Reading a nanobody's interface with a Bacillus repeat protein

The nanobody in this tutorial covers a largely helical surface of a tetratricopeptide repeat protein from Bacillus, where greasy side chains lie among polar and charged ones. All structures and effects on binding described here come from computer prediction, not from experiments.

The target sequence is: MKDEYMTPITYYIRAERQFPGISVSIEKAEFQFKMAEVYYHMKMTIVSMYFAERAYNIYKKYELYSVRLIQCHFVIAGNYDDLENHEKALPHLNQALRGA

The starting nanobody is: EVQLQASGGGFVQPGGSLRLSCAASGAVSPESVMGWFRQAPGKEREFVSAIKTGGSVTHYYADSVKGRFTISRDNSKNTVYLQMNSLRAEDTATYYCAWLQSGEGFDLRRYWGQGTQVTVSS

Co-folded model of the target and the binder:
């Protein structure tokens, strides 16, 4: 929630003109990322991963907030590790470490 | 902040062994991920190995190094080691360590160490 409102209102207005509907999509993605974080800490792994993947898809679609893409990778890797599926965690962990 | 010191590179013949170290100092979190990457001249940096700490310890390896390289940590020294056995010419590269730790709200902090050169040649 806090992160979705840190960008100046002027930035949102300009982004919405370039990509209609983007402000609503970003707000949804920020909410979904927050939910992924909350459920990750609650060890509700499946629910956390559901939200992380949905947030990731929105961020990737608009190619905005590269930091958020990295954070989504980190959360997804952590969820796979909690499921002891380290093989599926590795590609996401690699992306988080590389920053790409 | 975290400072990383990578060391242990050198010249070695094919089939030889080297042990790389990455020592972390400063505001180090006990929950962290440390990874080794390598870059040969004219090539992109590639993943080699990683170790995740803070709870159960998890080890990760690129397919090209599985069975030959072993990553480990010494918690008392905040140092991660990469034992490289059965070295081949294609392992020649500058090896970099990266340290990733998470703050509140997944505020990820990533740090890179200086490179250490590994050269495998007859």
């Amino acid at each position: 929630m806090k992160d979705e409102y840190m960008t100046p209102i002027t930035y949102y207005i300009r982004a919405e003109r370039q990509f209609p509907g983007i402000s609503v999509s970003i707000e949804k993605a920020e909410f979904q990322f927050k939910m992924a974080e909350v459920y990750y800490h609650m060890k509700m792994t499946i629910v956390s991963m559901y939200f992380a993947e949905r947030a990731y898809n929105i961020y990737k679609k608009y190619e905005l907030y590269s930091v958020r893409l990295i954070q989504c990778h980190f959360v997804i890797a952590g969820n796979y590790d909690d499921l002891e599926n380290h093989e599926k965690a590795l590609p996401h962990l690699n992306q988080a470490l590389r920053g790409a | 902040e975290v400072q990383l010191q990578a060391s242990g590179g050198g010249f070695v013949q094919p089939g030889g062994s080297l042990r790389l170290s990455c020592a972390a100092s400063g505001a180090v979190s006990p929950e962290s991920v440390m990874g080794w990457f390598r870059q040969a001249p004219g090539k992109e940096r590639e993943f080699v190995s990683a170790i995740k700490t803070g709870g159960s310890v998890t080890h990760y390896y690129a397919d090209s190094v599985k069975g030959r390289f072993t990553i480990s940590r010494d918690n008392s020294k905040n140092t991660v080691y990469l034992q490289m056995n059965s070295l081949r010419a294609e392992d020649t590269a500058t090896y970099y360590c990266a340290w990733l730790q998470s703050g509140e709200g997944f505020d990820l902090r990533r740090y890179w160490g200086q490179g250490t050169q590994v050269t495998v040649s007859s």

Numbering runs sequentially along each chain, without an antibody scheme. Mutated residues always belong to the binder, either to its framework or to its loops CDR1, CDR2 and CDR3. Each candidate is built on and compared with the baseline, the best design so far.

Suppose we put arginine in place of Lys52, a CDR2 residue that forms a salt bridge with the target's Asp81. What happens to binding?

Result: Predicted binding stays put, so the baseline stands. Arginine keeps the bridge and adds a hydrogen bond to the target's Tyr40, with no evident gain.

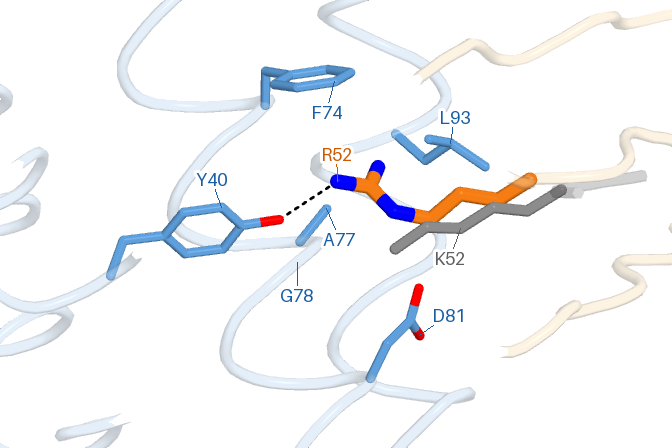
Arginine in place of Lys52 near the target's Tyr40 and Asp81, with the old side chain gray, the new one orange and target residues blue. Each close-up shows one of several predicted models, with close polar atoms joined by dashes; only those that persist from model to model count as bonds in the text.

In CDR3, Ala98 grazes the target's Leu97, Leu100 rests on Phe74, Ala96 and Leu97, and Asp107 grazes Gln71. Do tyrosine in place of Ala98, alanine in place of Leu100 and leucine in place of Asp107 make a better binder?

Result: No, a far worse one in the prediction, with no reliable binding position. Shrinking Leu100 may remove important hydrophobic packing, but any of the three could be responsible.

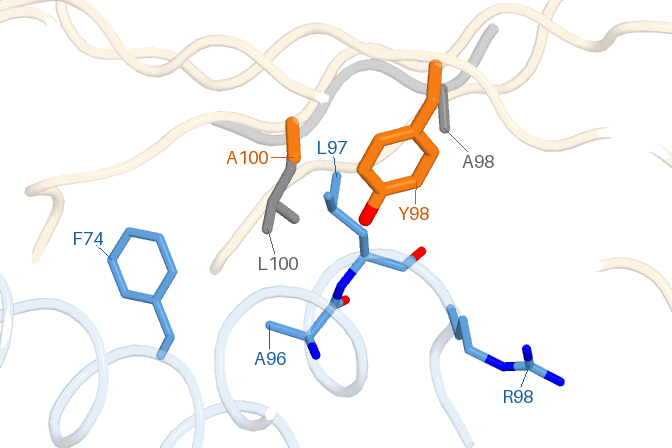
Alanine in place of Leu100 and tyrosine in place of Ala98, overlaid on the baseline pose by the target's Phe74, Ala96 and Leu97.

Phe106 in CDR3 lies against the target's Glu37, Tyr40, Phe74 and Val75, and its backbone hydrogen-bonds to Gln71. Should we prioritize leucine in place of Phe106?

Result: Yes, predicted binding rises, and this becomes the baseline. Leucine trades the target's Tyr40 for Phe33 and keeps the other contacts. A smaller, branched hydrophobic side chain probably fits here more comfortably than a rigid ring.

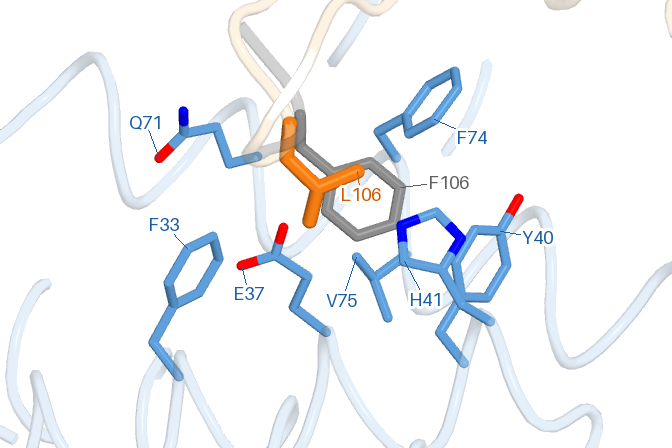
Leucine in place of Phe106 among the target's Phe33, Glu37, Tyr40 and Phe74.

Ala50 in CDR2 brushes the target's Leu93 and Leu97, Asp107 brushes Gln71, and Leu108 in CDR3 sits on Ile70, Gln71 and Phe74. Does the binder stick better with serine in place of Ala50 and isoleucine in place of both Asp107 and Leu108?

Result: No, predicted binding is much worse, and no convincing complex emerges. Isoleucine branches closer to the backbone than leucine and might fit poorly at 108, though the mutations cannot be separated.

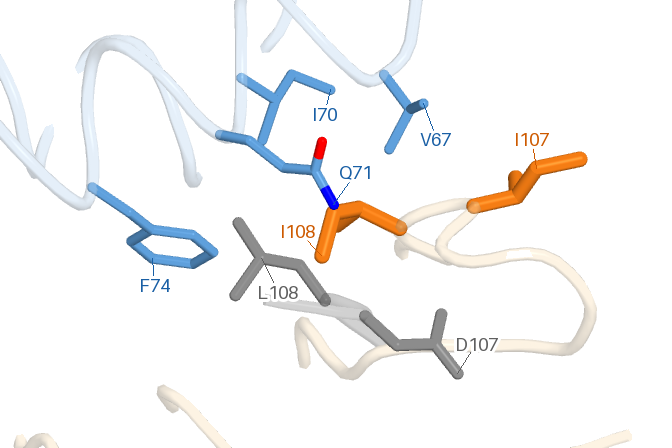
Isoleucine in place of Leu108 and Asp107 near the target's Ile70, Gln71 and Phe74.

Ser32 in CDR1 has no lasting target contact, while Leu106 touches the target's Phe33, Glu37, Gln71, Phe74 and Val75. What happens with asparagine in place of Ser32 and phenylalanine in place of Leu106?

Result: Predicted binding decreases. Asn32 stays clear of the target, while the ring adds the target's Tyr40 and His41 to its neighbors. The earlier single mutation points to phenylalanine as the likely cause: touching more need not mean fitting better.

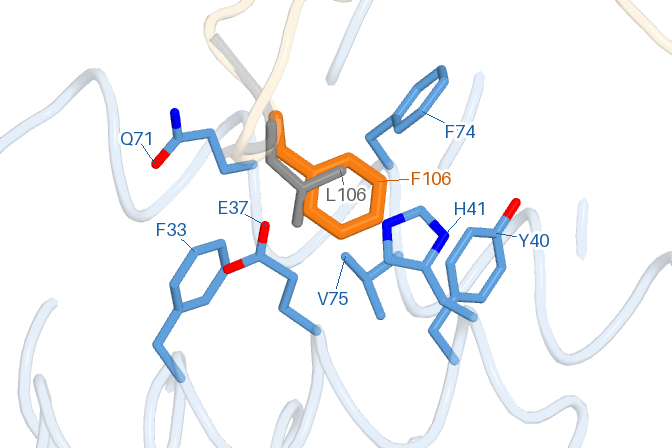
Phenylalanine in place of Leu106 near the target's Phe33, Tyr40, His41 and Phe74.

Ser102 in CDR3 leans on the target's Phe74, which Leu108 also touches, along with Ile70 and Gln71. Do threonine in place of Ser102 and serine in place of Leu108 improve the binder?

Result: No, it is predicted to be far worse and finds no dependable pose. Small, polar serine plausibly fails to cover the greasy patch under 108, although threonine may contribute.

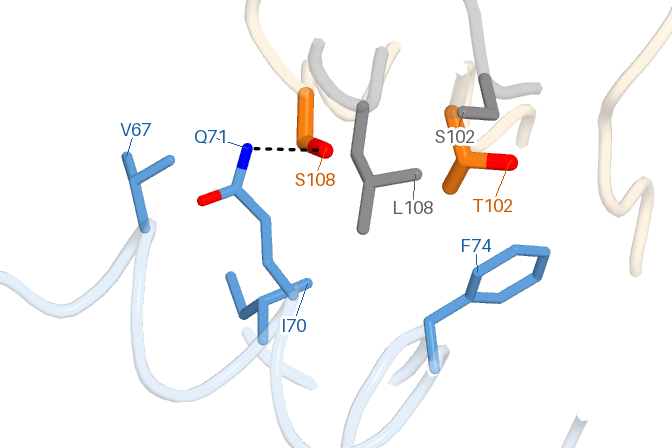
Serine in place of Leu108 and threonine in place of Ser102 near the target's Ile70 and Phe74.

Leu100 and Leu106 both press on the target's Phe74, and Gly105 in CDR3 skims Glu37 and Gln71. Should we prioritize tyrosine in place of Leu100, proline in place of Gly105 and glutamate in place of Leu106?

Result: No, predicted binding falls sharply, leaving no trustworthy pose. Glutamate would bring negative charge beside the target's Glu37, proline restricts the loop, and tyrosine adds bulk. Any of these could matter.

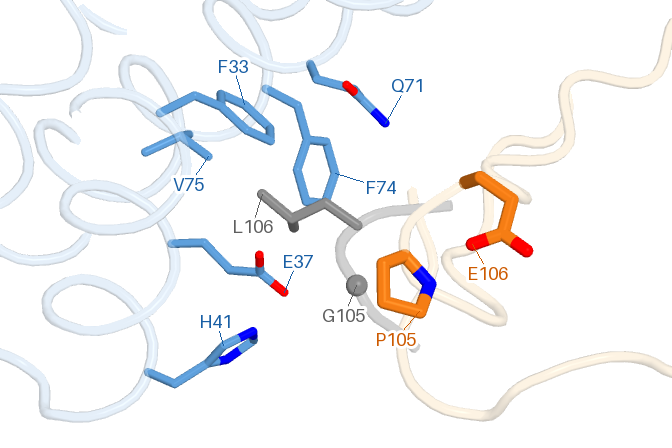
Glutamate in place of Leu106 and proline in place of Gly105, overlaid on the baseline pose by the target's Phe33, Glu37 and Phe74.

In CDR2, Gly55 makes no steady contact and Thr58 touches the target's His86; in CDR3, Ser102 touches Phe74. Does the binder stick better with arginine in place of Gly55, valine in place of Thr58 and alanine in place of Ser102?

Result: Yes, predicted binding improves, and all three enter the baseline. Arg55 forms a salt bridge with the target's Asp82, hydrogen-bonds to the Tyr40 backbone, and lies along Tyr40 and Lys43 despite the lysine's like charge. Val58 touches Asp81 and His86, and Ala102 stays on Phe74. Arginine's reach is an appealing explanation, but the credit belongs to the set.

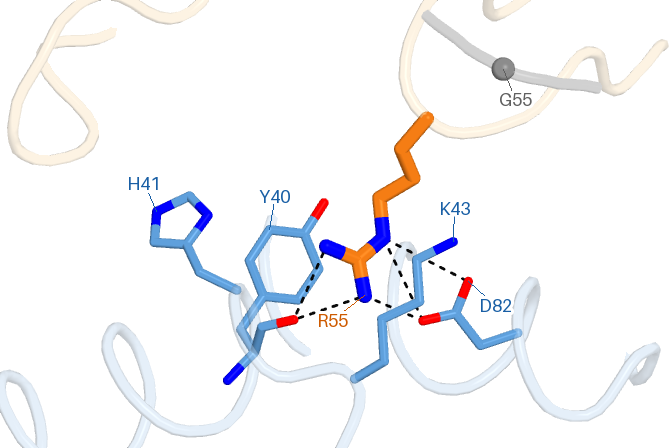
Arginine in place of Gly55 near the target's Tyr40, Lys43 and Asp82.

Ala50 lightly meets the target's Leu93 and Leu97, while Leu106 and Leu108 flank Phe74. What happens with glutamate in place of Ala50, aspartate in place of Leu106 and arginine in place of Leu108?

Result: Predicted binding drops steeply, and the nanobody docks differently. Glu50 now meets the target's Met44 through Val47, Asp106 has no stable partner, and Arg108 only grazes Tyr80. The original, largely hydrophobic site probably cannot accommodate these charges together.

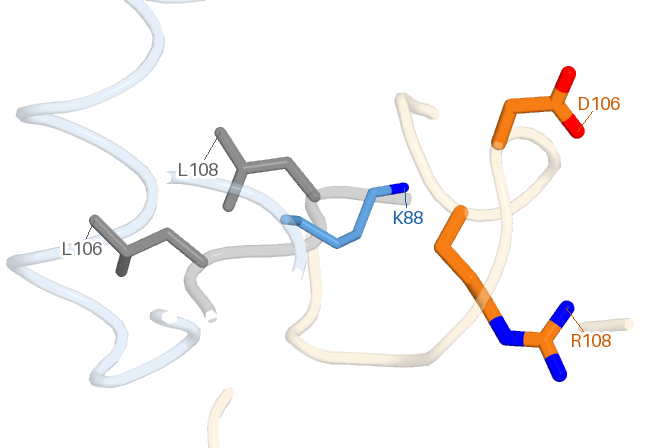
Arginine in place of Leu108 and aspartate in place of Leu106 with the target's Lys88, the baseline binder overlaid on the candidate's pose.

Arg55 engages the target's Tyr40, Lys43 and Asp82, and Arg110 in CDR3 lies on Leu97 and Arg98. Does proline in place of both Arg55 and Arg110 make a better binder?

Result: No, the prediction is far worse. Pro55 loses its partners, and Pro110 touches the target's Ile70, Leu97 and Gly99. The binder's Leu106 comes off Glu37 and Phe74, and Leu108 gives up Ile70 as Leu100 picks it up. A distorted CDR3 and the lost salt bridge may both contribute.

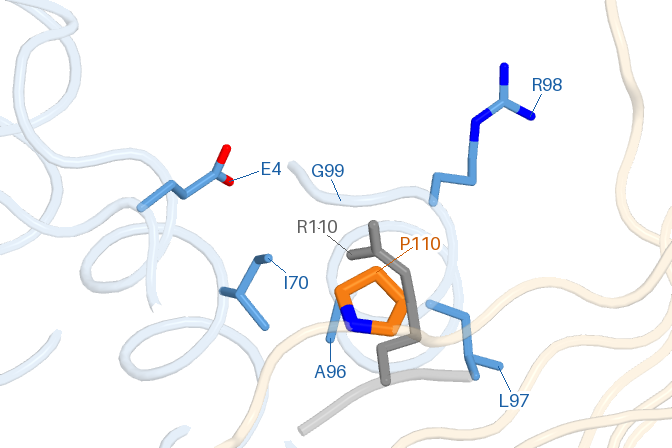
Proline in place of Arg110 near the target's Ile70, Leu97, Arg98 and Gly99.

Leu100 contacts the target's Phe74 and Ala96, and Ala102 also touches Phe74. Should we prioritize tyrosine in place of Leu100 and asparagine in place of Ala102?

Result: No, predicted binding falls. Both still touch the target's Phe74, but Tyr100 trades Ala96 for Ile70. The binder's Gly105 and Leu108 gain Arg68 and Val67 respectively, while Leu106 loses Phe33, Glu37 and its bond to Gln71. The larger side chains seem to push the loop out of position.

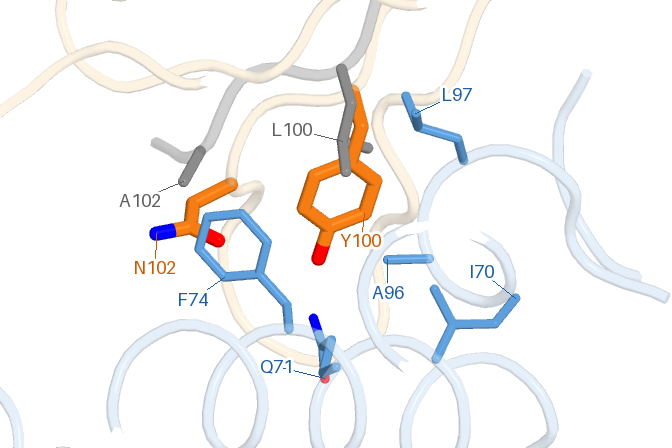
Tyrosine in place of Leu100 and asparagine in place of Ala102 near the target's Ile70, Phe74 and Ala96.

Lys52 pairs with the target's Asp81, and Arg110 rests on Leu97 and Arg98. Does the binder stick better with arginine in place of Lys52 and threonine in place of Arg110?

Result: Yes, predicted binding improves, and both join the baseline. Arg52 gives up the salt bridge, hydrogen-bonds to the target's Tyr40 and touches Phe74. Thr110 hydrogen-bonds to the Leu97 backbone and nestles against Leu97 and Ala100, perhaps also easing repulsion from Arg98. Arg52 alone made no difference earlier, which hints at threonine, but that was on another baseline.

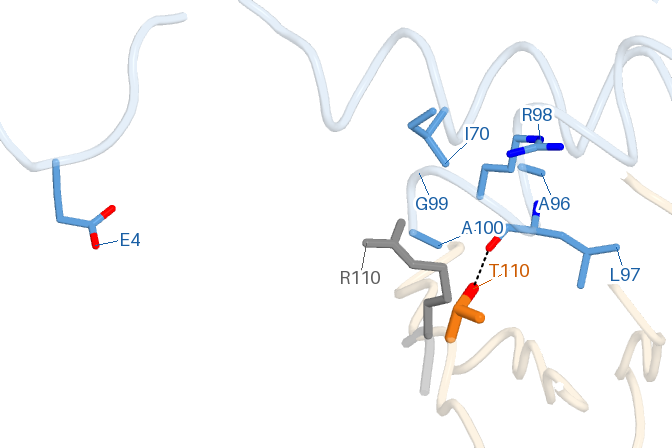
Threonine in place of Arg110 near the target's Leu97, Arg98 and Ala100.

Val33 in CDR1 sits on the target's Leu93 and Leu97. What happens with methionine in place of Val33?

Result: Predicted binding decreases greatly. Methionine keeps both leucines and also reaches the target's Phe74, so the contacts alone do not explain the loss. The longer side chain may crowd a snug space.

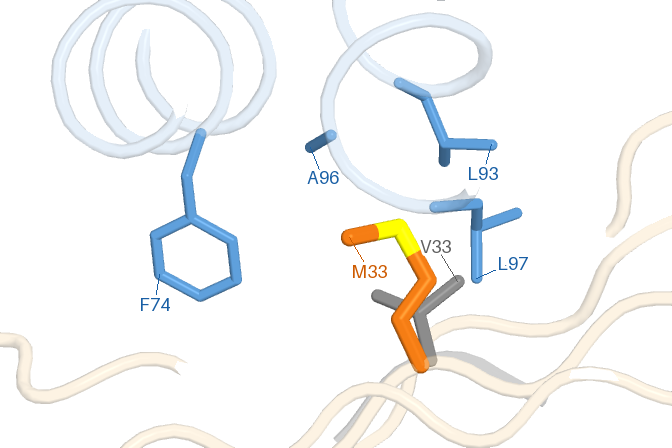
Methionine in place of Val33 near the target's Phe74, Leu93 and Leu97.

Asp107 has only glancing contact with the target's Gln71. Does arginine in place of Asp107 make a better binder?

Result: No, it is predicted to be about the same, and the baseline stays. Arginine likewise just brushes Gln71, suggesting that the sign of the charge matters little here.

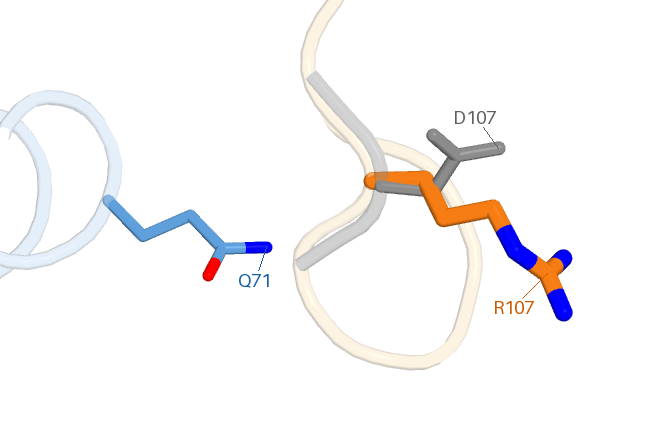
Arginine in place of Asp107 beside the target's Gln71.

Pro30 in CDR1 has no regular partner on the target. Should we prioritize serine in place of Pro30?

Result: There is no particular reason to, since predicted binding is essentially unchanged. Serine also stays out of the interface, and the baseline keeps proline.

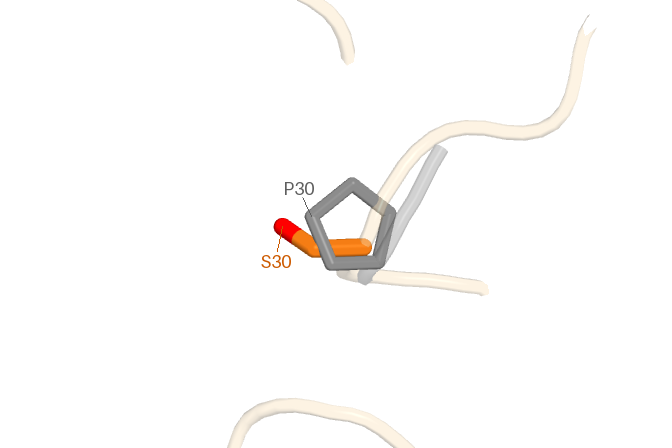
Serine in place of Pro30, with no target residue near enough to draw.

Return to Asp107, at the fringe of the target's Gln71. Does the binder stick better with glycine in place of Asp107?

Result: No, predicted binding worsens, although the faint contact persists. Since arginine is tolerated, lost negative charge is an unlikely cause. Glycine may instead loosen the backbone between the binder's Leu106 and Leu108.

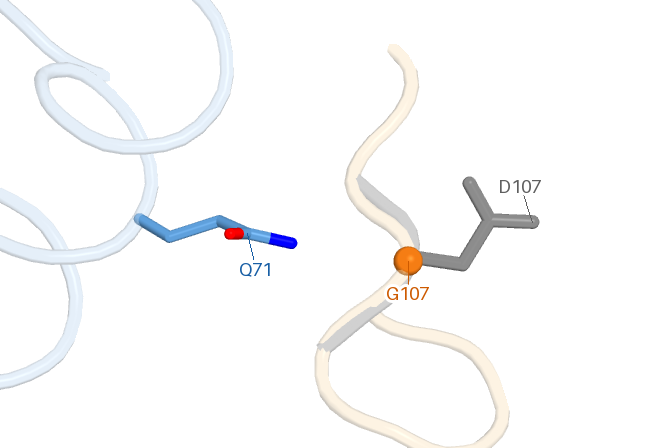
Glycine in place of Asp107 beside the target's Gln71.

Consider Val33 again, against the target's Leu93 and Leu97. What happens with aspartate in place of Val33?

Result: Predicted binding falls a long way, with no credible pose. Burying a charge against leucines is probably costly. Together with methionine, this suggests that both size and hydrophobicity matter here.

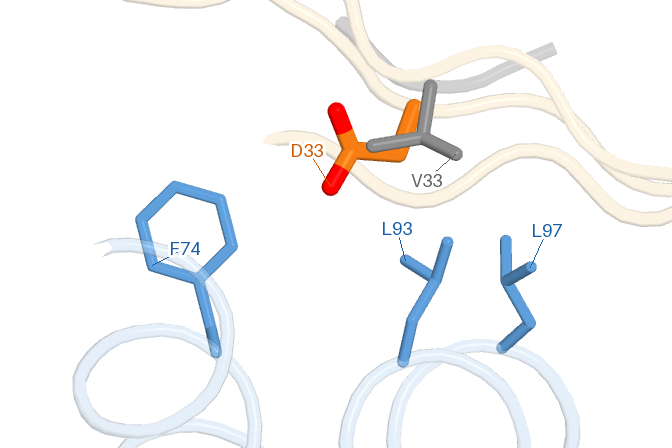
Aspartate in place of Val33 near the target's Phe74, Leu93 and Leu97.

Leu100 fits against the target's Phe74, Ala96 and Leu97. Does tryptophan in place of Leu100 make a better binder?

Result: No, a far worse one by prediction, which cannot be placed on the target with confidence. The double ring is probably too large. Candidates with alanine or tyrosine here also lost ground, though they carried other mutations.

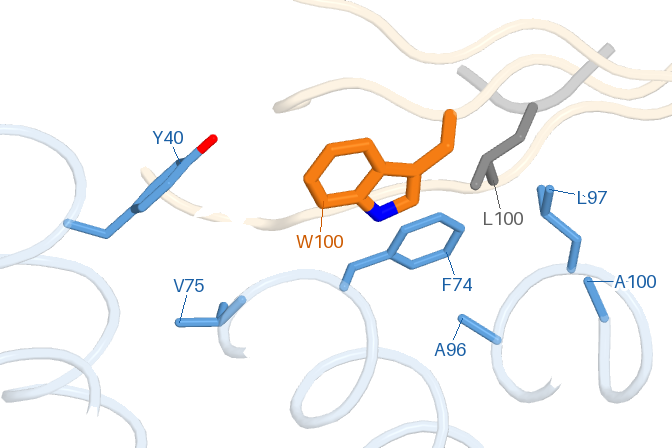
Tryptophan in place of Leu100 near the target's Phe74, Ala96 and Leu97.

The best design overall carries Arg52, Arg55, Val58, Ala102, Leu106 and Thr110. It is predicted to bind far better than the starting nanobody, with moderate confidence in its modelled interface.

Its sequence is: EVQLQASGGGFVQPGGSLRLSCAASGAVSPESVMGWFRQAPGKEREFVSAIRTGRSVVHYYADSVKGRFTISRDNSKNTVYLQMNSLRAEDTATYYCAWLQAGEGLDLRTYWGQGTQVTVSS

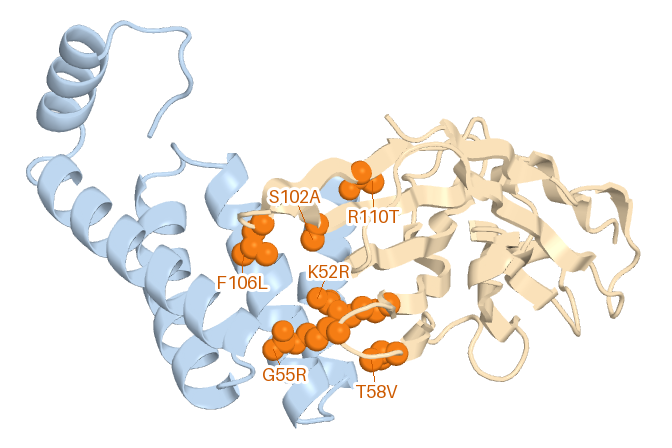
The whole final complex, with the target pale blue, the binder pale orange and side chains that differ from the start as orange spheres.

What does this target want? The predictions favor closely fitting hydrophobic side chains over its Phe74, Leu93 and Leu97: compact valine at binder position 33 and leucines at 100, 106 and 108, though 108 was never changed alone. The binder's framework residues Phe37, Arg45, Phe47 and Tyr60, never varied, cover the target's Asp81 and its helix from Leu90 to Arg98.

Around that core, the favored combinations offer Arg52 to the target's Tyr40, Arg55 to Asp82, Val58 to Asp81 and His86, Ala102 to Phe74, and Thr110 to the Leu97 backbone. Binder positions 30 and 107 allow some freedom. The predictions argue against extra bulk at 33, 100 or 106, charges in the hydrophobic core, and glycine at 107, and they discourage the combinations that put proline into CDR3.